# A nanobody against a cyanobacterial DUF1823 protein

Our target was a DUF1823 domain-containing protein from Cyanophyceae, and our binder was a nanobody, numbered sequentially along its chain. Every structure and binding effect here was computed, and none was measured in a laboratory.

The target sequence: MAEITENSLPPLNKATLWGIIRQEISDEVVNALIAYYLGYRCNGDRQGWDLSSVEPSWAQEYPEPPNFIENRPPTVKLTRSIPAENKQLLKEQLGFTGYRIGEFTPRHTRRATAVNWLLSYMVIHGIPLT

The starting nanobody: QVQLVETGGGLVQTGGSLRLSCKASGRTSSIFFYGWFRQAPGKERDFVAKILTIFSIPTYADSVKGRFTISRDNASNMVYLLMNNLKPEDTAVYYCAAATPLAKDSNNPENYDYWGQGTQVTVSS

The predicted pose of the binder on its target:
Amino acid sequence: MAEITENSLPPLNKATLWGIIRQEISDEVVNALIAYYLGYRCNGDRQGWDLSSVEPSWAQEYPEPPNFIENRPPTVKLTRSIPAENKQLLKEQLGFTGYRIGEFTPRHTRRATAVNWLLSYMVIHGIPLT
Amino acid sequence: QVQLVETGGGLVQTGGSLRLSCKASGRTSSIFFYGWFRQAPGKERDFVAKILTIFSIPTYADSVKGRFTISRDNASNMVYLLMNNLKPEDTAVYYCAAATPLAKDSNNPENYDYWGQGTQVTVSS
Repeated sequence: MAEITENSLPPLNKATLWGIIRQEISDEVVNALIAYYLGYRCNGDRQGWDLSSVEPSWAQEYPEPPNFIENRPPTVKLTRSIPAENKQLLKEQLGFTGYRIGEFTPRHTRRATAVNWLLSYMVIHGIPLT
Repeated sequence: QVQLVETGGGLVQTGGSLRLSCKASGRTSSIFFYGWFRQAPGKERDFVAKILTIFSIPTYADSVKGRFTISRDNASNMVYLLMNNLKPEDTAVYYCAAATPLAKDSNNPENYDYWGQGTQVTVSS
């Protein structure tokens, strides 16, 4: 008997978000988290992506989920999509005040952006940070 | 508990093809990756391929890229490894493996929680 597949992603909680910041969670999982909450889904048995729940501007520019950690353009789009009132959630909700001098790399910056975007998603959708 | 059972191993000539199957059963809902690893006599287990379950995104070791294809059937909880253009150096016991949420490198066998019994693949010259 075939089993129904559930969401295999880690939960949106402090441990996960800090794991992203500290590079304890792989790029593959971070990219999957962002893509999932942007609305990207598999087409079941069909090839390609089900974009029906993806905002049109994302679906048009990225018909497949991009690499948010290695590629700058999708990270810039993520940053611009964060509402002004949510731009400080890293500090406000996690107490993250920034990477140390010598740790400012594109990869670190993009992971911080990913976490801020996920926090913004949680605030917008009423998901408590536990 | 997750159980993994491999089938499809055997003897094949150089240049031939073989498809390995892995049936996953039990509490599979928390599995992030399914992977194939192989171990030749006297060697450590080496990464061959993995698939990210939520989006079916494959990753391959350089030595098999372009020759092997990993795939997954969500409905049946089957994971497949199609091996084309086989070479004698592909001779090994092939293991299906599954990983729950990963903190580190998912190409590393130490980060896989569940393992099958292995199936022998022998490529003759």

Let's begin with how it sat. The backbone of CDR1 residues Ser29 and Ile31 hydrogen-bonded to target Ser8, in the N-terminal loop, as did CDR2's Thr53. Binder Phe32 lay nearby, while Phe33 leaned on Glu28 of a target helix, the salt-bridge partner of binder Lys50. Further along that helix sat CDR2's Ile54 and Phe55.

A script chose the mutations, and each round was compared with the best design so far, which I'll call the reference.

## The helix and its flanks

We began with L52K in CDR2 and L102N in CDR3. Leu52 had grazed target Glu28 and Ala32, and Leu102 had grazed target Glu24. For this variant, binding probably deteriorated sharply. No reliable pose emerged. Both mutations made a greasy side chain polar, perhaps costing hydrophobic cover or loop support.

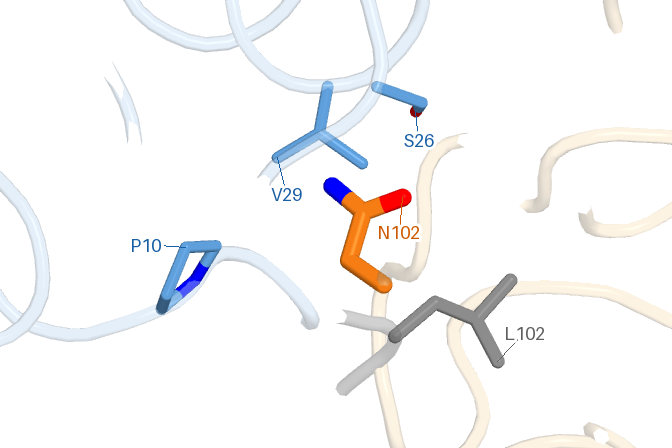
L102N laid onto the reference pose near target Pro10, Ser26 and Val29, with the old side chain gray, the new one orange and the target blue. Only one of the repeated predictions is pictured each time, with dashes for its possible hydrogen bonds; some don't hold up in repeat predictions, and the text doesn't count them.

Next came G26S and F33Y in CDR1. Gly26 had no lasting contact, and Phe33 rested on target Glu28. The variant was predicted to associate about as readily as the reference, which we kept. The new serine stayed unengaged, while Tyr33 hydrogen-bonded to target Ser26. The pose shifted and binder Ile31 lost its bond to target Ser8, so gain and loss may have cancelled.

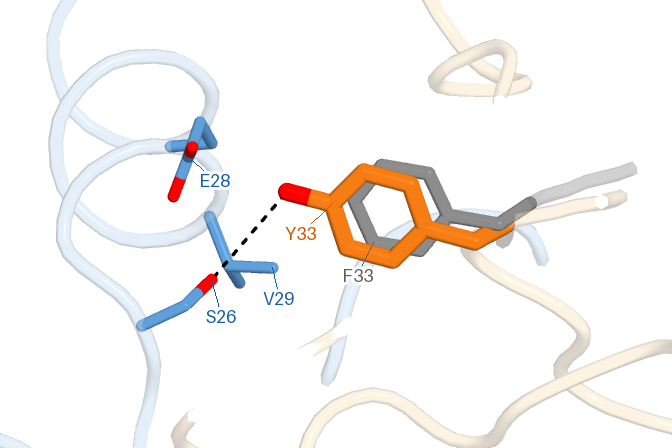
F33Y beside target Ser26, Glu28 and Val29.

The third round paired I31F with F55P. Ile31 had bonded to target Ser8 through its backbone, and Phe55 had nestled among target Ala32, Ala35, Tyr36 and Trp49. Applied to the reference, the pair strongly disfavored predicted binding. The model could not settle on a complex. Proline lacks the ring's reach and constrains the backbone, though added bulk at position 31 may also have mattered.

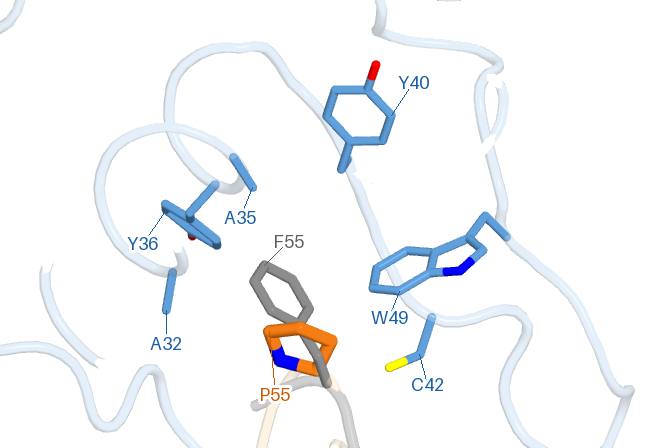
F55P laid onto the reference pose among target Ala32, Ala35, Tyr36 and Trp49.

Then we tried I54W and F55Y in CDR2, where Ile54 touched target Leu9 and Tyr36, and Phe55 occupied the patch beside Trp49. Binding probably became much weaker. The placement was uncertain, but both side chains had grown, and this surface may have had no room for an indole or an extra hydroxyl.

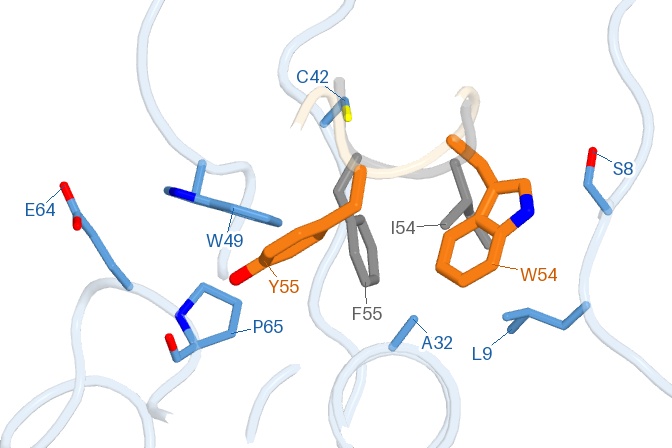
I54W and F55Y laid onto the reference pose near target Leu9, Ala32 and Trp49.

## Around target Ser8 and Glu28

Round five brought I31N and F32Y to CDR1, with Ile31's backbone bonded to target Ser8 and Phe32 lying across target Ser8, Leu9 and Val29. The variant was expected to associate less readily than the reference. It had no dependable pose. Perhaps the added polar groups were costly to bury against leucine and valine.

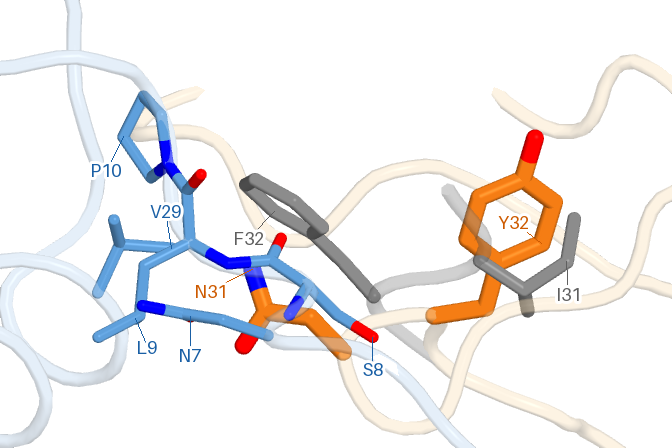
I31N and F32Y laid onto the reference pose near target Ser8, Leu9 and Val29.

Round six combined K50N in CDR2 with A103V in CDR3. Lys50 had formed the salt bridge to target Glu28, and Ala103 had brushed target Glu24. Together, these heavily disfavored computed binding. No convincing complex formed. Asparagine is short and neutral, so I suspect the loss of charge pairing.

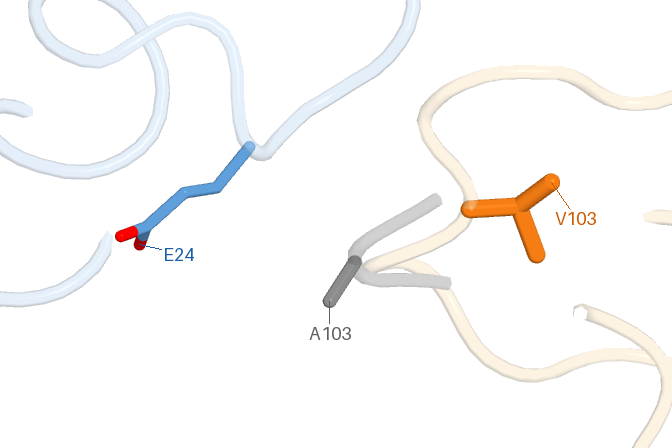
A103V beside target Glu24.

Next were I31L in CDR1, and I54V and S56Y in CDR2. The old residues had, respectively, bonded to target Ser8, touched Leu9 and Tyr36, and skimmed Cys42. For this variant, binding probably deteriorated. Tyr56 settled against target Cys42 and binder Ser106 gained a hydrogen bond to target Glu28, but Leu31 lost the backbone bond and Val54 no longer reached target Tyr36. Shortening position 54 may have loosened the hydrophobic packing.

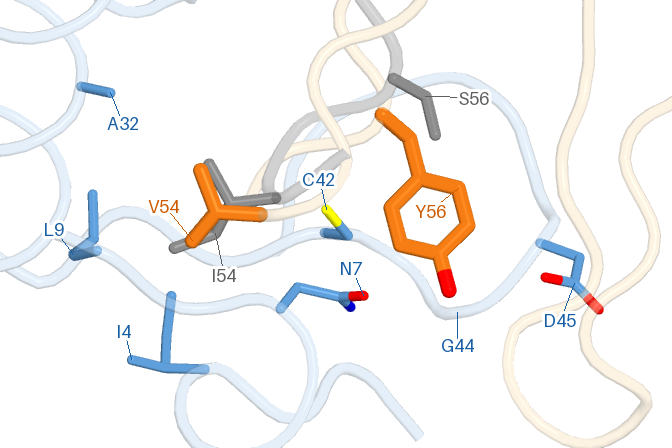
I54V and S56Y near target Leu9, Ala32 and Cys42.

Round eight made I31V, F32S and S56V. Again, Ile31 had bonded to target Ser8, Phe32 had covered target Ser8, Leu9 and Val29, and Ser56 had skimmed target Cys42. This variant was predicted to associate far more readily, and it became the reference.

The new side chains made only light contact, Val31 and Ser32 with target Ser8, and Val56 with the target loop around Cys42. But look at what happened elsewhere. The pose shifted, binder Ser29 paired backbone to backbone with target Ser8, and Phe55 also reached target Tyr40. A slimmer CDR1 may have let the nanobody seat better, although we cannot credit any single mutation.

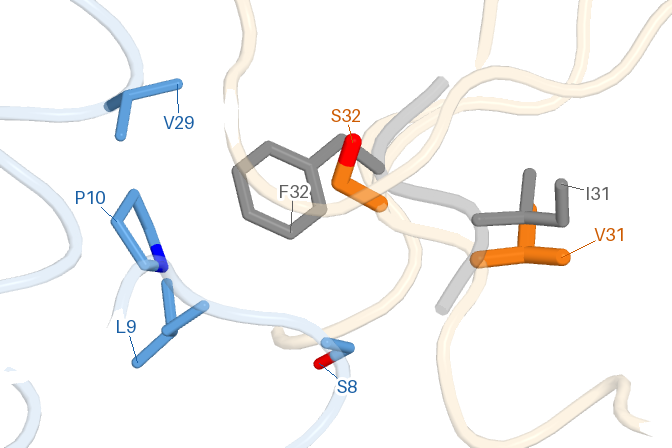
I31V and F32S near target Ser8, Leu9, Pro10 and Val29.

## The aromatic contacts and neighboring loops

On that background we tried F33Y and F55I. Phe33 lay against target Glu28 and Val29, and Phe55 against target Ala32, Ala35, Tyr36, Tyr40 and Trp49. The pair strongly disfavored modelled binding. Its pose was unresolved. Since Tyr33 had been tolerated earlier, albeit in another setting, suspicion falls on isoleucine, a poor substitute for a broad, flat ring.

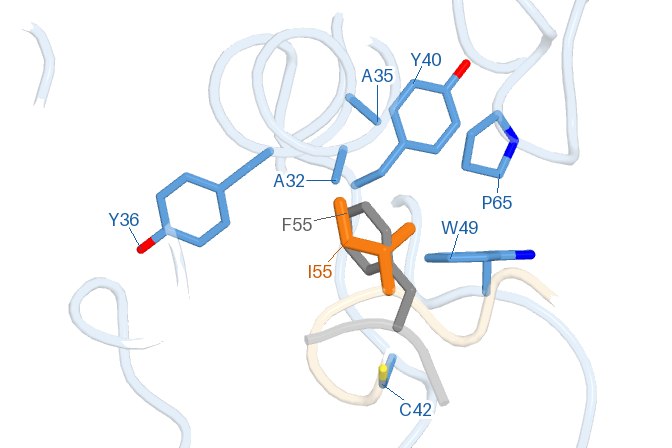
F55I among target Ala32, Tyr36, Tyr40 and Trp49.

Round ten changed CDR3 with A103V and D113A. Ala103 had lightly met target Glu24, Ile25 and Ser26, while Asp113 had no steady partner. Binding probably improved, and both mutations were carried forward. Val103 formed a hydrogen bond between its backbone and that of target Ser26, perhaps because branched valine favors an extended chain. Ala113 stayed out of contact, so the contacts cannot explain any part it played. In hindsight, K50N looks the likelier cause in round six.

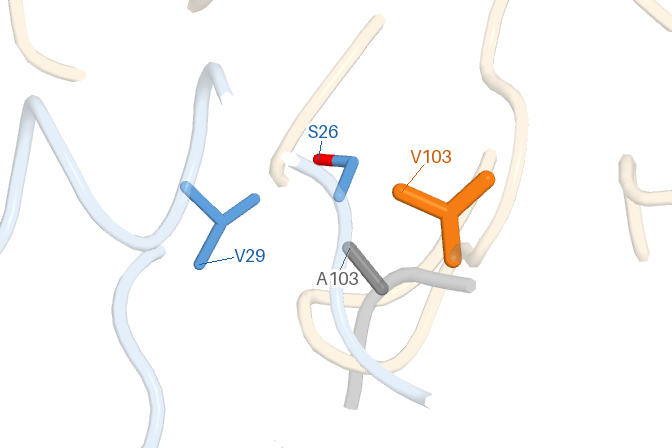
A103V beside target Ser26 and Val29.

We returned to CDR1 with S30N and S32A, replacing serines that only brushed target Ser8. The variant was computed to associate more readily, and it took over as the reference. Asn30 reached target Ile4, Ala32 lightly touched target Ser8 and Val29, and binder Ser106 gained a hydrogen bond to target Glu28. Asparagine's extra length may have helped, as may alanine's ability to sit by a nonpolar surface without much bulk.

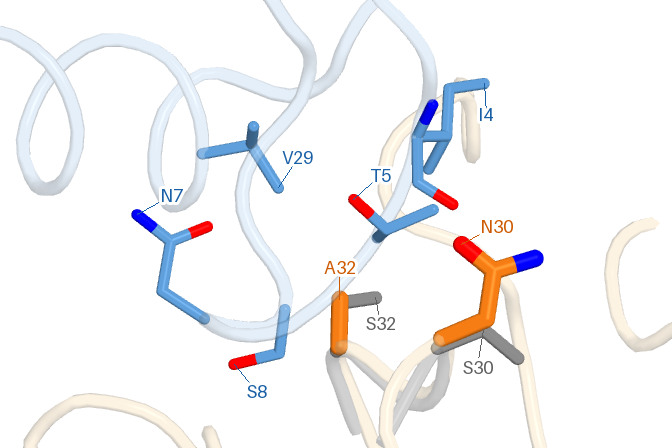
S30N and S32A near target Ile4, Ser8 and Val29.

## Across the CDR2 face and its borders

Then came S29R and F55L. Ser29 had touched target Glu6 and paired with the backbone of target Ser8, while Phe55 filled its patch between the helix and Trp49. Applied to the reference, these greatly disfavored predicted binding.

Arg29 still touched target Glu6, but without a salt bridge, and the backbone bond was gone. Leu55 gave up target Ala35 and Tyr36 while gaining Arg41, Pro65 and a backbone bond to Trp49. Binder Phe33 and Val56 added contacts, and Ser106 lost its bond. The new contacts apparently could not replace the old anchors.

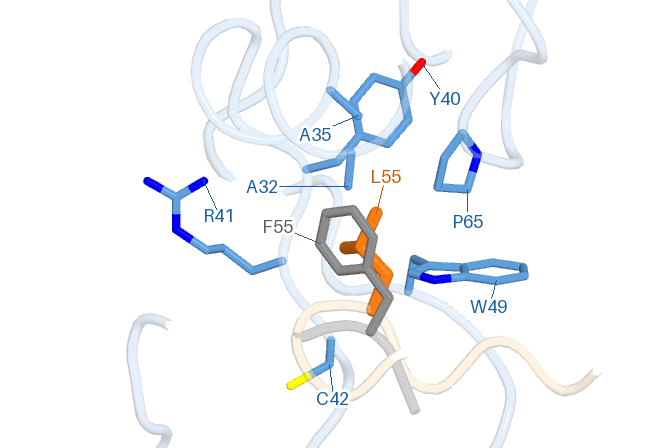
F55L near target Ala32, Tyr40, Arg41, Trp49 and Pro65.

Next we made L52V and V56G in CDR2, where Leu52 had grazed target Glu28 and Ala32, and Val56 had rested on target Arg46. Binding probably fell steeply. No trustworthy pose remained. Glycine may have made the loop too flexible, and leucine may have supported it more than its light contacts suggested.

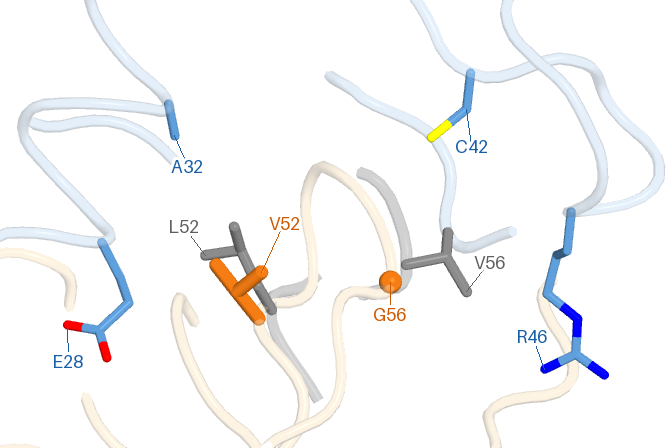
L52V and V56G near target Glu28, Ala32, Cys42 and Arg46.

Round fourteen tested L102V and S106K in CDR3. Leu102 had lain against target Ile4 and Ile25, and Ser106 had hydrogen-bonded to target Glu28. The variant was predicted to associate far less readily than the reference. Neither new residue held a contact, and binder Val103 lost its bond to target Ser26, although Phe33 and Ile54 gained some packing. Valine was perhaps too short, and lysine found no salt bridge despite the nearby acid.

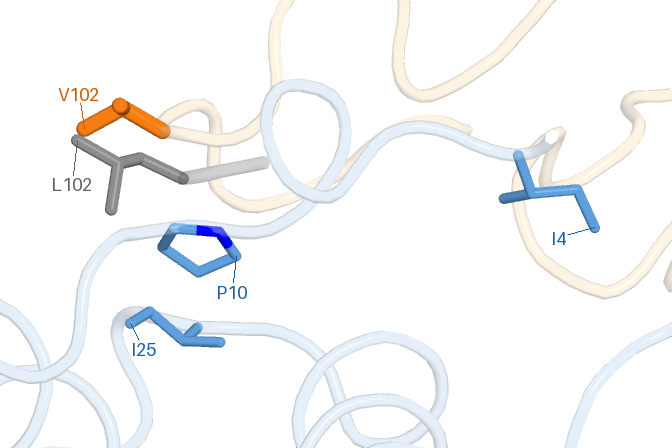
L102V near target Ile4, Pro10 and Ile25.

We then combined F55W, L102K and V103E. Phe55 had occupied the patch by target Trp49, Leu102 had touched target Ile4 and Ile25, and Val103 had bonded to target Ser26. The combination strongly disfavored computed binding. With no credible pose, we can only infer that tryptophan was too large, or that charges suited that stretch of CDR3 poorly.

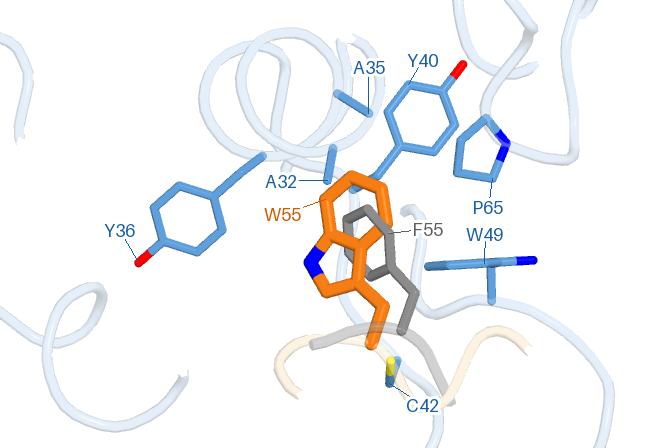
F55W laid among target Ala32, Ala35, Tyr36, Tyr40 and Trp49.

Round sixteen made T53V and V56S in CDR2. Thr53 had hydrogen-bonded to target Ser8, and Val56 had rested on target Arg46. Binding probably remained about the same, and the reference stayed. Both new residues kept those neighbors, though Val53 merely packed. Target Ser8 lost its backbone bond with binder Ser29 and its contact with Pro101, but gained a bond to Val31's backbone, which may have compensated.

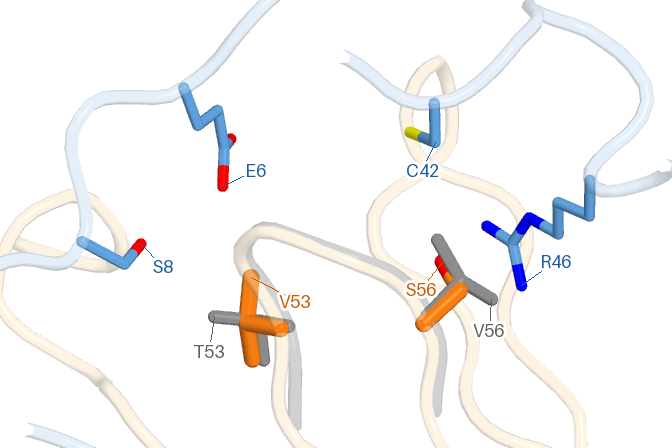
T53V and V56S near target Ser8, Cys42 and Arg46.

## The interface as a whole

The best design came from round eleven and carried S30N, I31V, F32A, S56V, A103V and D113A. It had a confidently modelled interface and was predicted to bind far better than the start.

Its sequence: QVQLVETGGGLVQTGGSLRLSCKASGRTSNVAFYGWFRQAPGKERDFVAKILTIFVIPTYADSVKGRFTISRDNASNMVYLLMNNLKPEDTAVYYCAAATPLVKDSNNPENYAYWGQGTQVTVSS

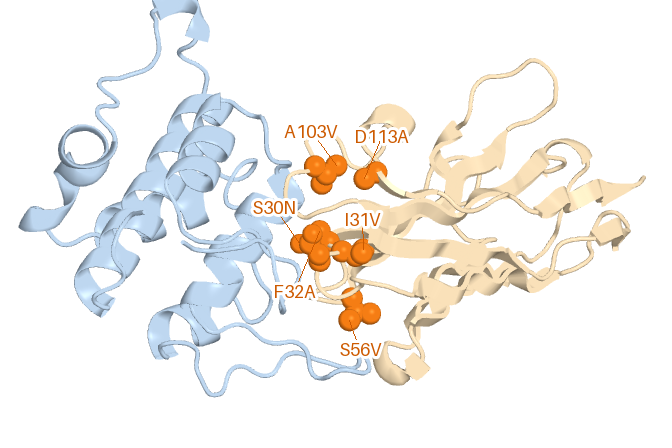
The whole final complex, with the target pale blue, the binder pale orange and side chains that differ from the start as orange spheres.

So what does this target want? Remembering that mutations always came in groups, the predictions favor a hydrophobic CDR2, with Ile54 against target Leu9 and Tyr36, Phe55 between the helix and target Tyr40 and Trp49, and Ile57 on target Trp49. Every variant replacing Phe55 was predicted to be far worse, as was every one replacing Leu52 or Leu102.

They also favor binder Lys50 and Ser106 as partners for target Glu28, and a compact CDR1, with Val31 and a small residue at 32, that offers backbone hydrogen bonding to target Ser8. In CDR3, they favor nonpolar Pro101 and Leu102 over the target's N-terminal loop and Ile25, with Val103 pairing to the backbone of target Ser26.

Binder positions 53 and 56 appeared to allow modest swaps. What the predictions advise against is resizing the hydrophobic anchors, making them polar or charged, or giving up the salt bridge to target Glu28.